Client: A phenylalanine in a proline-rich loop is the most distinctive residue of this site. The target is a bacterial type II toxin-antitoxin system toxin of the PemK/MazF family, and my binder is a nanobody.

Target sequence: MTNFNFGDVVLLPFPFTNQTNTKQRPAVIISSQIYNITRPDVVVMAITSKQKQDADPLTLKLKNWEIAGLLKQSCIKPVMATIEKNIIVKKLGHLPPEDLQPLEHLIQKVLGNAN

Starting nanobody: QVQLVESGGGSVQAGGSLRLSCAASGKLSGFLAVGWFRQAPGKEREGVAALSLLFDDTYYADSVKGRFTVSLDNAKNTVYLQMNSLKPEDTALYYCAAATTIFSGSGSSSGSVYWGQGTQVTVSA

Consultant: That is the target's Phe16, numbering each chain sequentially, without an antibody scheme. All structures and effects here are computed, not measured, and rest on how a model rates the interface. Mutations are always in the binder, and each mutant is compared with the parent sequence, the best so far.

Client: What about Ser52Phe, Ile102Met and Ser110Val? In CDR3, Ile102 packs against the target's Leu12, Pro13 and Ile87, and Ser110 grazes Glu84 and Ile87. Ser52 in CDR2 has no stable partner.

Consultant: That is a predicted loss. The binder cannot be placed reliably, so the cause is unclear.

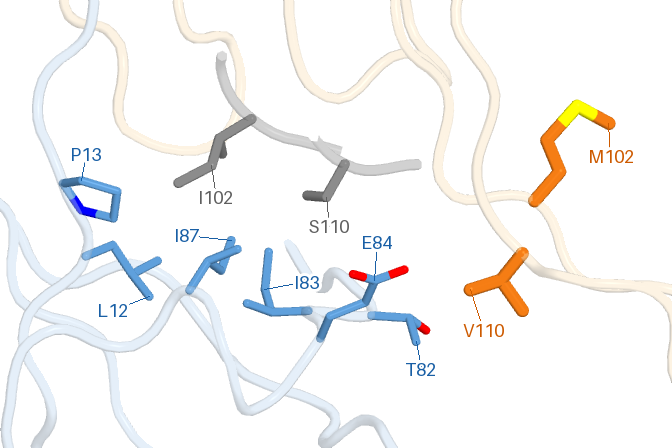
Ile102Met and Ser110Val overlaid on the earlier pose near the target's Leu12, Pro13 and Ile87, with old side chains gray, new ones orange and target residues blue. The close-ups each come from a single predicted structure, whose polar contacts are dashed; a bond that most other predictions lack is treated as absent in the text.

Client: And Thr101Gln, Ser104Ala and Gly111Tyr in CDR3? Thr101 brushes the target's Thr82, Ile83 and Ile87, Ser104 skims Pro13 through Phe16, and Gly111 makes no steady contact.

Consultant: This mutant is expected to be a stronger binder and becomes the parent sequence. The new side chains hardly touch the target, but the pose shifts: binder Ser52 and Asp57 reach the target's Phe14, and the Gly47 backbone bonds to Asn18. The benefit may be indirect.

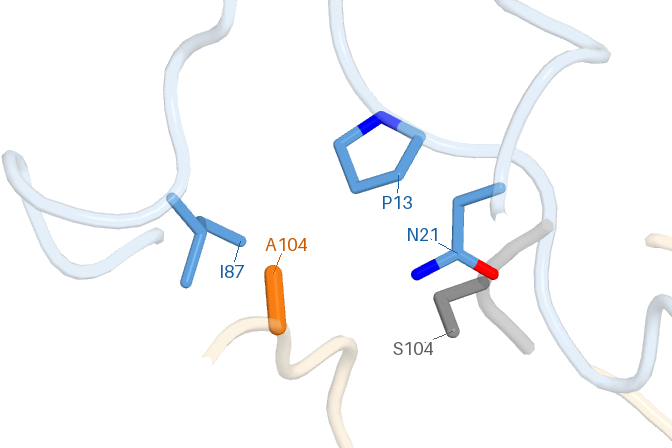
Ser104Ala near the target's Pro13, Asn21 and Ile87, with the old binder overlaid on the new pose.

Client: How about Phe55Tyr, Tyr59Asn and Ser112Asp? In CDR2, Phe55 lies against the target's Leu12, Phe14, Arg25 and Ala46, while Tyr59 contacts Phe14, Thr17 and Lys23 and hydrogen-bonds to Asn18. Ser112 has no partner.

Consultant: The predicted effect is negative. Tyr55 bonds to the target's backbone at Arg25 and Pro26, but both Asn59 and binder Gly47 lack the earlier bonds to Asn18. Asp112 finds no partner, and no single mutation can be blamed.

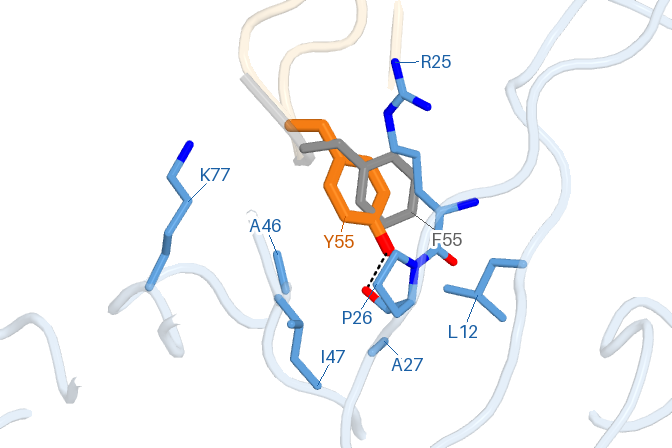
Phe55Tyr beside the target's Leu12, Arg25, Pro26 and Ala46.

Client: Take Leu54Tyr, Asp57Glu and Ser109Tyr. Leu54 sits on the target's Ala46, Val79 and Ala81; Asp57 touches Phe14 and forms salt bridges with Arg25 and Lys50; Ser109 grazes Glu84.

Consultant: They bring a large predicted loss, with no dependable pose. Tyrosine may fit poorly on the small aliphatic patch that leucine covers.

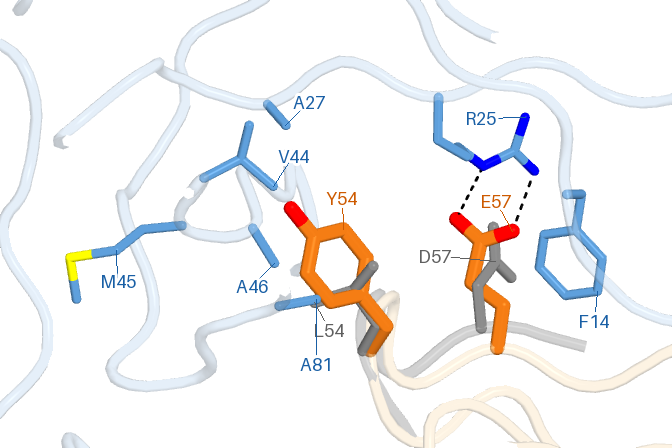
Leu54Tyr and Asp57Glu near the target's Arg25, Ala46 and Ala81.

Client: What of Ala33Trp, Ala97Glu and Ala104Phe? Ala33 in CDR1 meets the target's Pro15 and Phe16, Ala97 also meets Phe16, and Ala104 brushes Pro13.

Consultant: Together they are predicted to be highly damaging, and no credible complex emerges. Bulk or charge beside the target's hydrophobic loop plausibly obstructs a close fit.

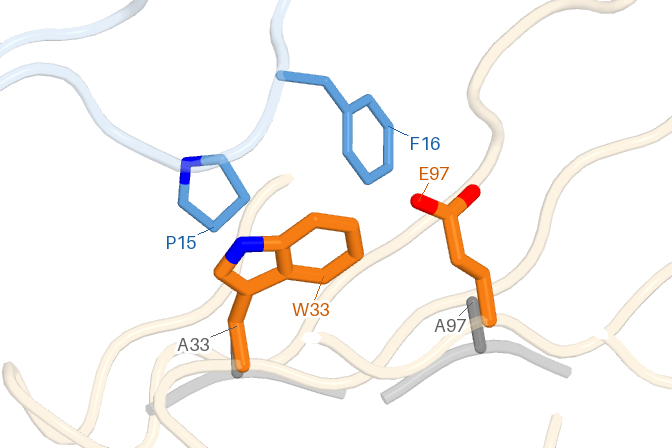
Ala33Trp and Ala97Glu by the target's Pro15 and Phe16.

Client: And Ser52Phe, Ser110Gly and Tyr111Gly? Only Ser52 has steady partners, the target's Phe14 and Pro15.

Consultant: The combination is computed to be unfavorable. Phe52 keeps those partners and binder Phe55 adds the target's Pro26, so the contacts don't explain it. Adjacent glycines might loosen CDR3.

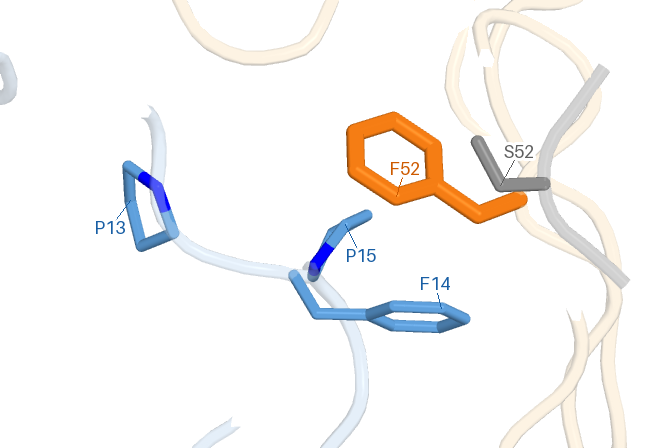
Ser52Phe next to the target's Pro13, Phe14 and Pro15.

Client: Suppose Phe55Tyr and Tyr59Asn come with Ile102Pro. Phe55 and Tyr59 have the contacts I described, and Ile102 now rests on the target's Ile87.

Consultant: That gives a predicted gain, and all three enter the parent sequence. Tyr55 hydrogen-bonds to the target's Pro26 backbone and Asn59 to its Pro15 backbone. Pro102 packs against Pro13, Ile83 and Ile87, while neighboring Gln101 bonds to the backbone of the target's Thr82 and Glu84. Proline may brace CDR3 against that strand. The same CDR2 pair lost alongside Ser112Asp, so the accompanying mutation matters.

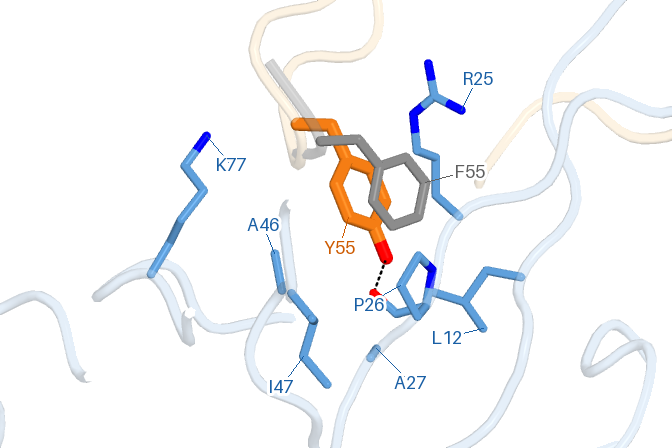
Phe55Tyr among the target's Leu12, Arg25, Pro26 and Ala46.

Client: What about Leu54Glu, Tyr55Arg and Phe103Tyr? Leu54 covers the target's Ala46, Val79 and Ala81, Tyr55 packs against Leu12, Arg25 and Ala46 besides bonding to Pro26, and Phe103 touches Pro15.

Consultant: This is expected to be a much weaker binder, without a trustworthy pose. Burying glutamate on a nonpolar patch is probably costly, and Arg55 could repel the target's Arg25.

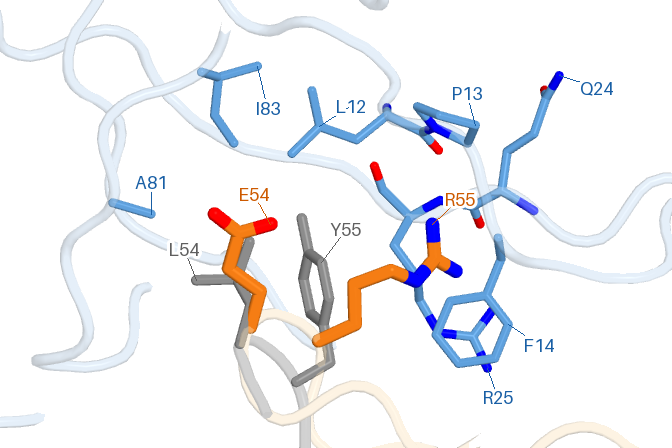
Tyr55Arg and Leu54Glu overlaid on the earlier pose near the target's Leu12, Arg25 and Ala81.

Client: Consider Leu32Tyr, Ala50Gly and Gln101Glu. Leu32 in CDR1 contacts the target's Ala81, Ala50 meets Pro15 and Phe16, and Gln101 bonds to the Thr82 and Glu84 backbone.

Consultant: The predicted effect is strongly negative. The pose moves, Tyr32 and Gly50 make only glancing contact, and Glu101 disengages. Glutamate lacks glutamine's hydrogen-bond donor and may be repelled by the target's Glu84.

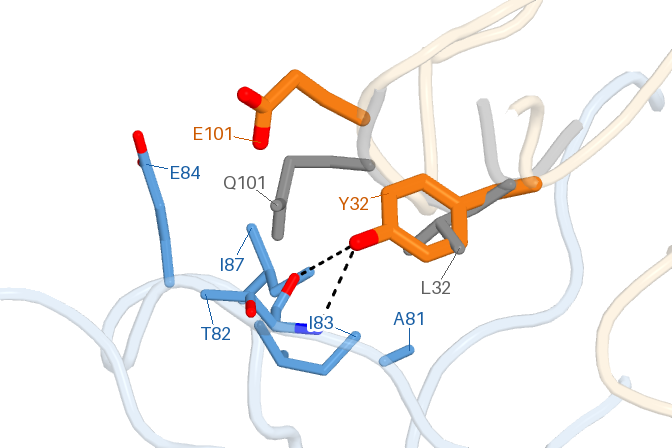
Gln101Glu and Leu32Tyr near the target's Ala81, Thr82 and Glu84.

Client: How do Ser52Ala, Leu54Ile and Pro102Val fare? Ser52 touches the target's Phe14, Leu54 covers its aliphatic patch, and Pro102 meets Pro13, Ile83 and Ile87.

Consultant: They produce a large predicted loss. In a shifted pose, Ala52 adds the target's Pro15, but Ile54 retains only Val79 and Val102 moves to Glu84. Shape seems to matter as well as hydrophobicity.

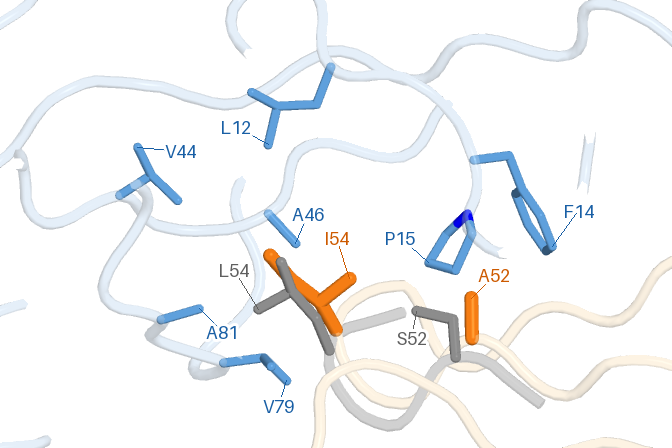
Leu54Ile and Ser52Ala near the target's Phe14, Ala46, Val79 and Ala81.

Client: And Leu32Val, Asp57Glu and Gln101Tyr? Leu32 touches the target's Ala81, Asp57 pairs with Arg25 and Lys50, and Gln101 bonds to Thr82 and Glu84.

Consultant: These are computed to be very unfavorable. The pose is too uncertain to say why, although tyrosine is unlikely to reproduce the amide's backbone bonds.

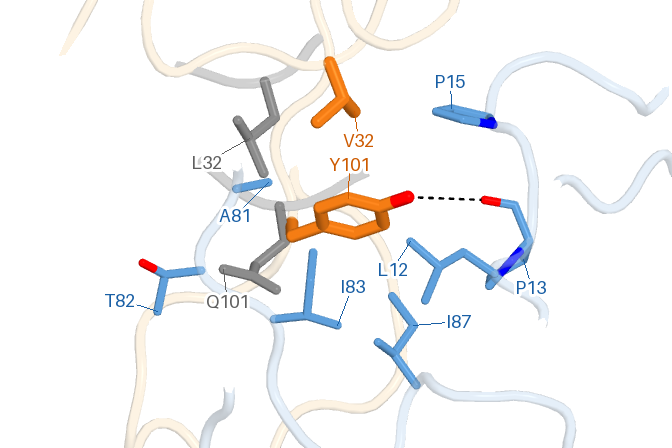
Gln101Tyr and Leu32Val near the target's Ala81, Thr82 and Ile83.

Client: What happens with Pro102Arg, Ser108Arg and Tyr111Gly? Pro102 sits against the target's Pro13, Ile83 and Ile87, Tyr111 now touches Glu84, and Ser108 has no partner.

Consultant: The mutant is predicted to bind far more weakly. Arg102 packs against the target's Pro15 instead, Arg108 and Gly111 contact nothing steadily, and binder Gln101 loses its bond to Glu84. A long, charged chain probably suits proline's nonpolar niche poorly.

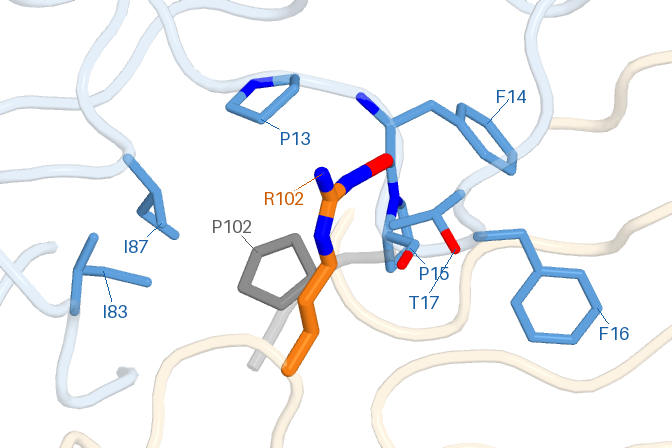
Pro102Arg near the target's Pro13, Pro15, Ile83 and Ile87.

Client: What about Tyr55Trp, Phe103Gly and Gly105Thr? Tyr55 contacts the target's Leu12, Arg25, Pro26 and Ala46, Phe103 touches Pro15, and Gly105 grazes Phe16.

Consultant: They are predicted to be tolerated, with no real change, so the parent sequence stays. Trp55 keeps the Pro26 bond, while Gly103 and Thr105 contribute little contact. The pose shifts, and binder Tyr111 engages the target's Pro13, perhaps offsetting contacts lost by Leu32 and Gln101.

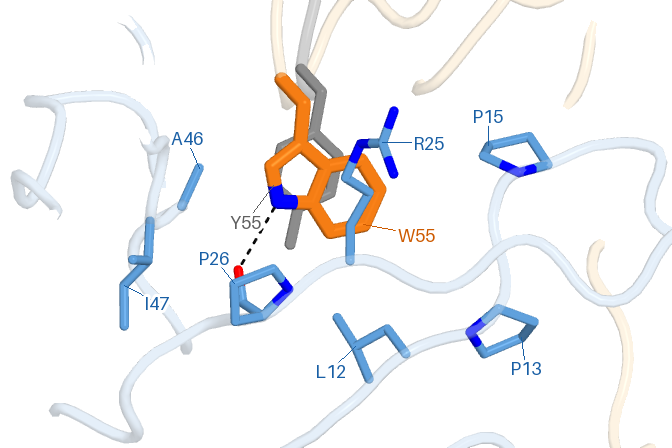
Tyr55Trp beside the target's Leu12, Arg25 and Pro26.

Client: And Leu54Val, Phe103Tyr and Ala104Val? Leu54 spans the target's Ala46, Val79 and Ala81, Phe103 touches Pro15, and Ala104 brushes Pro13.

Consultant: Here the predicted effect is negative. The binder repositions, with Tyr103 on the target's Leu12, Val44, Ala81 and Ile83, and backbone bonds from Val104 to Phe16 and Val54 to Lys77. However, Val54 packs only against Val79, and binder Gln101 releases Thr82. The new contacts apparently fail to compensate.

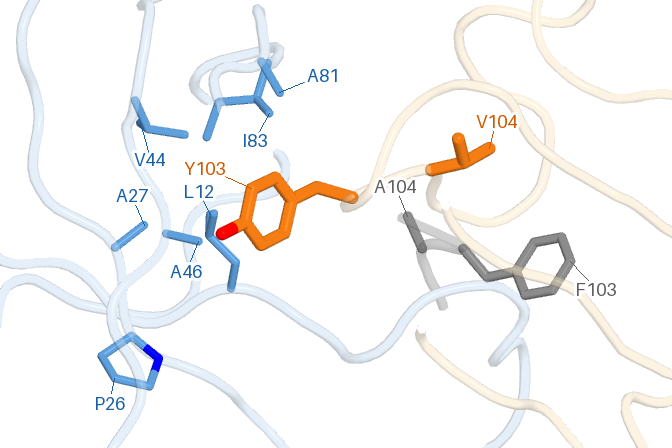
Phe103Tyr and Ala104Val near the target's Leu12, Val44 and Ala81, with the old binder overlaid on the new pose.

Client: Take Ala33Ser, Asp56Glu and Gly105Ser. Ala33 now has no steady partner, Asp56 grazes the target's Lys50, and Gly105 grazes Phe16.

Consultant: This set is predicted to be advantageous and joins the parent sequence. Ser33 and Glu56 make no lasting contact, and Ser105 skims the target's Phe14 through Thr17. Binder Tyr55 gains a bond to the Arg25 backbone, and Asn59 gains one to Asn21 while leaving Lys23. The mutations may help by settling their neighbors.

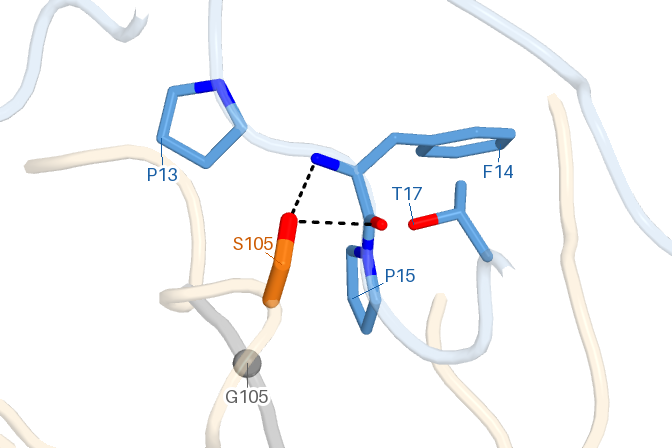
Gly105Ser beside the target's Pro13, Phe14, Pro15 and Thr17.

Client: How about Asn59Tyr, Gln101Asp and Ser105Leu? Asn59 bonds to the target's Pro15 and Asn21, Gln101 bonds to Thr82 and Glu84, and Ser105 skims the Phe16 loop.

Consultant: They are predicted to be severely damaging. Tyr59 packs along that loop and Asp101 against the target's Ala81, both without hydrogen bonds, while Leu105 only brushes the loop. The shifted pose also pulls binder Leu54 off Ala46 and Ala81. Losing polar and nonpolar anchors together is the likely cost.

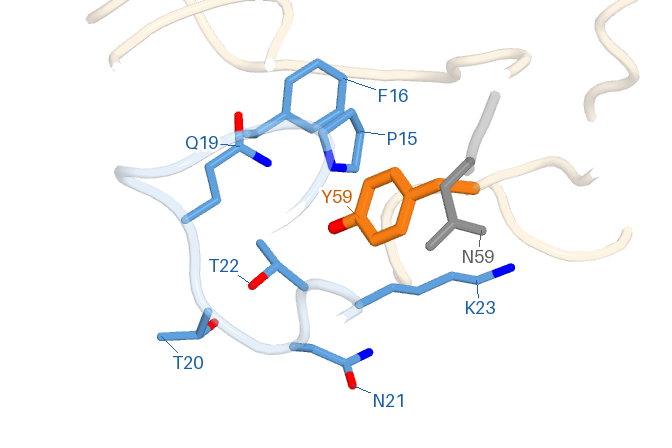
Asn59Tyr near the target's Pro15, Phe16, Asn21 and Thr22.

Client: What of Gln101Trp, Phe103Gln and Tyr111Arg? Gln101 holds the target's Thr82 and Glu84 backbone, Phe103 touches Pro15, and Tyr111 now rests on Ile87.

Consultant: A much weaker binder is expected, and its placement is unresolved. Tryptophan may crowd the strand, while the other mutations put polar groups beside nonpolar partners.

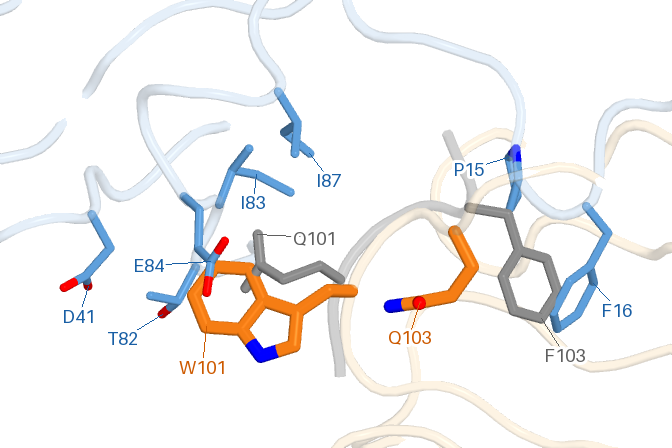
Gln101Trp and Phe103Gln near the target's Pro15, Thr82, Ile83 and Glu84.

Client: And Thr58Leu, Gln101Asn and Tyr111Ser? The Thr58 backbone bonds to the target's Lys23, Gln101 to Thr82 and Glu84, and Tyr111 touches Ile87.

Consultant: That is a large predicted loss. Leu58 keeps its bond, but Asn101 reaches only Thr82, Ser111 disengages, and the pose moves binder Leu32 and Leu54 off the target's Ala81. Asparagine may be too short to span the strand.

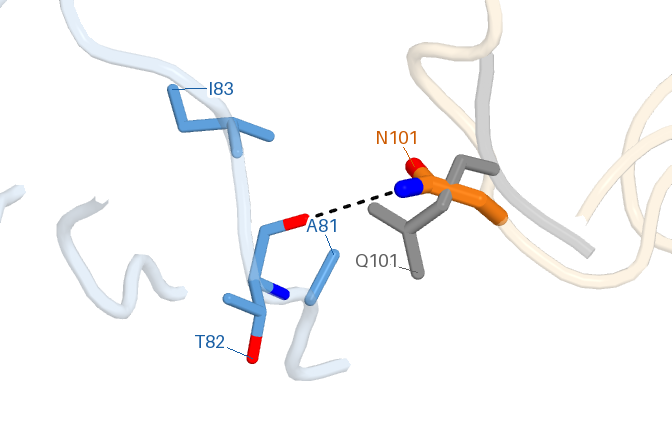
Gln101Asn by the target's Ala81, Thr82 and Ile83, with the old binder overlaid on the new pose.

Client: What about Leu51Val, Tyr55Ser and Pro102Ala? Leu51 has no partner, Tyr55 bonds to the target's Arg25 and Pro26 backbone, and Pro102 meets Pro13, Ile83 and Ile87.

Consultant: The result is computed to be strongly unfavorable. The pose changes and all three new residues make only light contact. Serine keeps a hydroxyl but probably lacks the reach and packing surface of tyrosine.

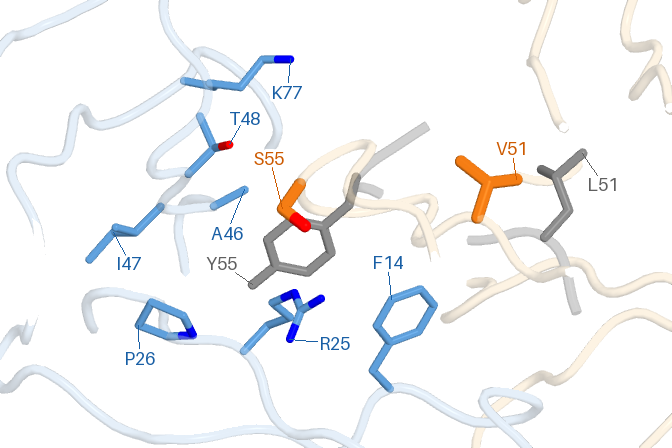
Tyr55Ser and Leu51Val near the target's Phe14, Arg25, Pro26 and Ala46.

Client: Which design is best overall?

Consultant: The one carrying Ala33Ser, Phe55Tyr, Asp56Glu, Tyr59Asn, Thr101Gln, Ile102Pro, Ser104Ala, Gly105Ser and Gly111Tyr. It is expected to be a much stronger binder than the start, though its modelled interface is only moderately confident.

Its sequence is: QVQLVESGGGSVQAGGSLRLSCAASGKLSGFLSVGWFRQAPGKEREGVAALSLLYEDTNYADSVKGRFTVSLDNAKNTVYLQMNSLKPEDTALYYCAAATQPFASSGSSSYSVYWGQGTQVTVSA

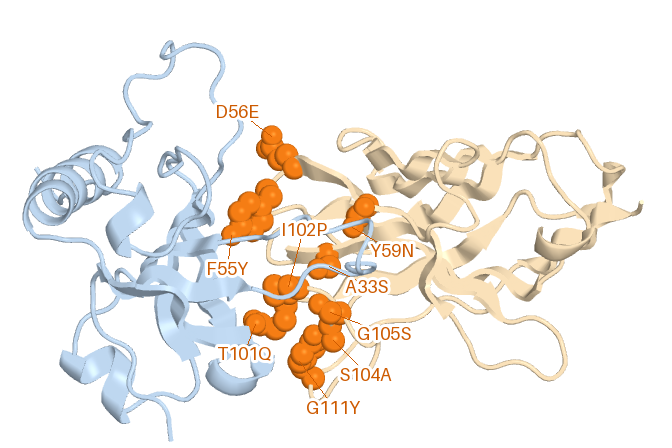
The final complex, with the target pale blue, the binder pale orange and side chains differing from the start as orange spheres.

Client: So what does this target want?

Consultant: The predictions favor nonpolar packing combined with hydrogen bonds to the target's backbone, though the mutations came in groups, so individual preferences are inferred. The target's Ala46, Val79 and Ala81 suit leucine at binder position 54, supported by Leu32. Its Arg25 and Pro26 suit an aromatic hydrogen-bond donor at 55, with Asp57 supplying a salt bridge to Arg25. Its Phe16 loop suits small neighbors such as binder Ala50, with Asn59 bonding to Pro15 and Asn21. Its Thr82 to Glu84 strand suits glutamine at 101, beside proline at 102 against Pro13, Ile83 and Ile87.

The predictions argue against charged, aromatic or beta-branched residues at binder position 54, serine or arginine at 55, and replacing Gln101 or Pro102. They also disfavor bulk or charge at 33 and 97, beside the target's Phe16.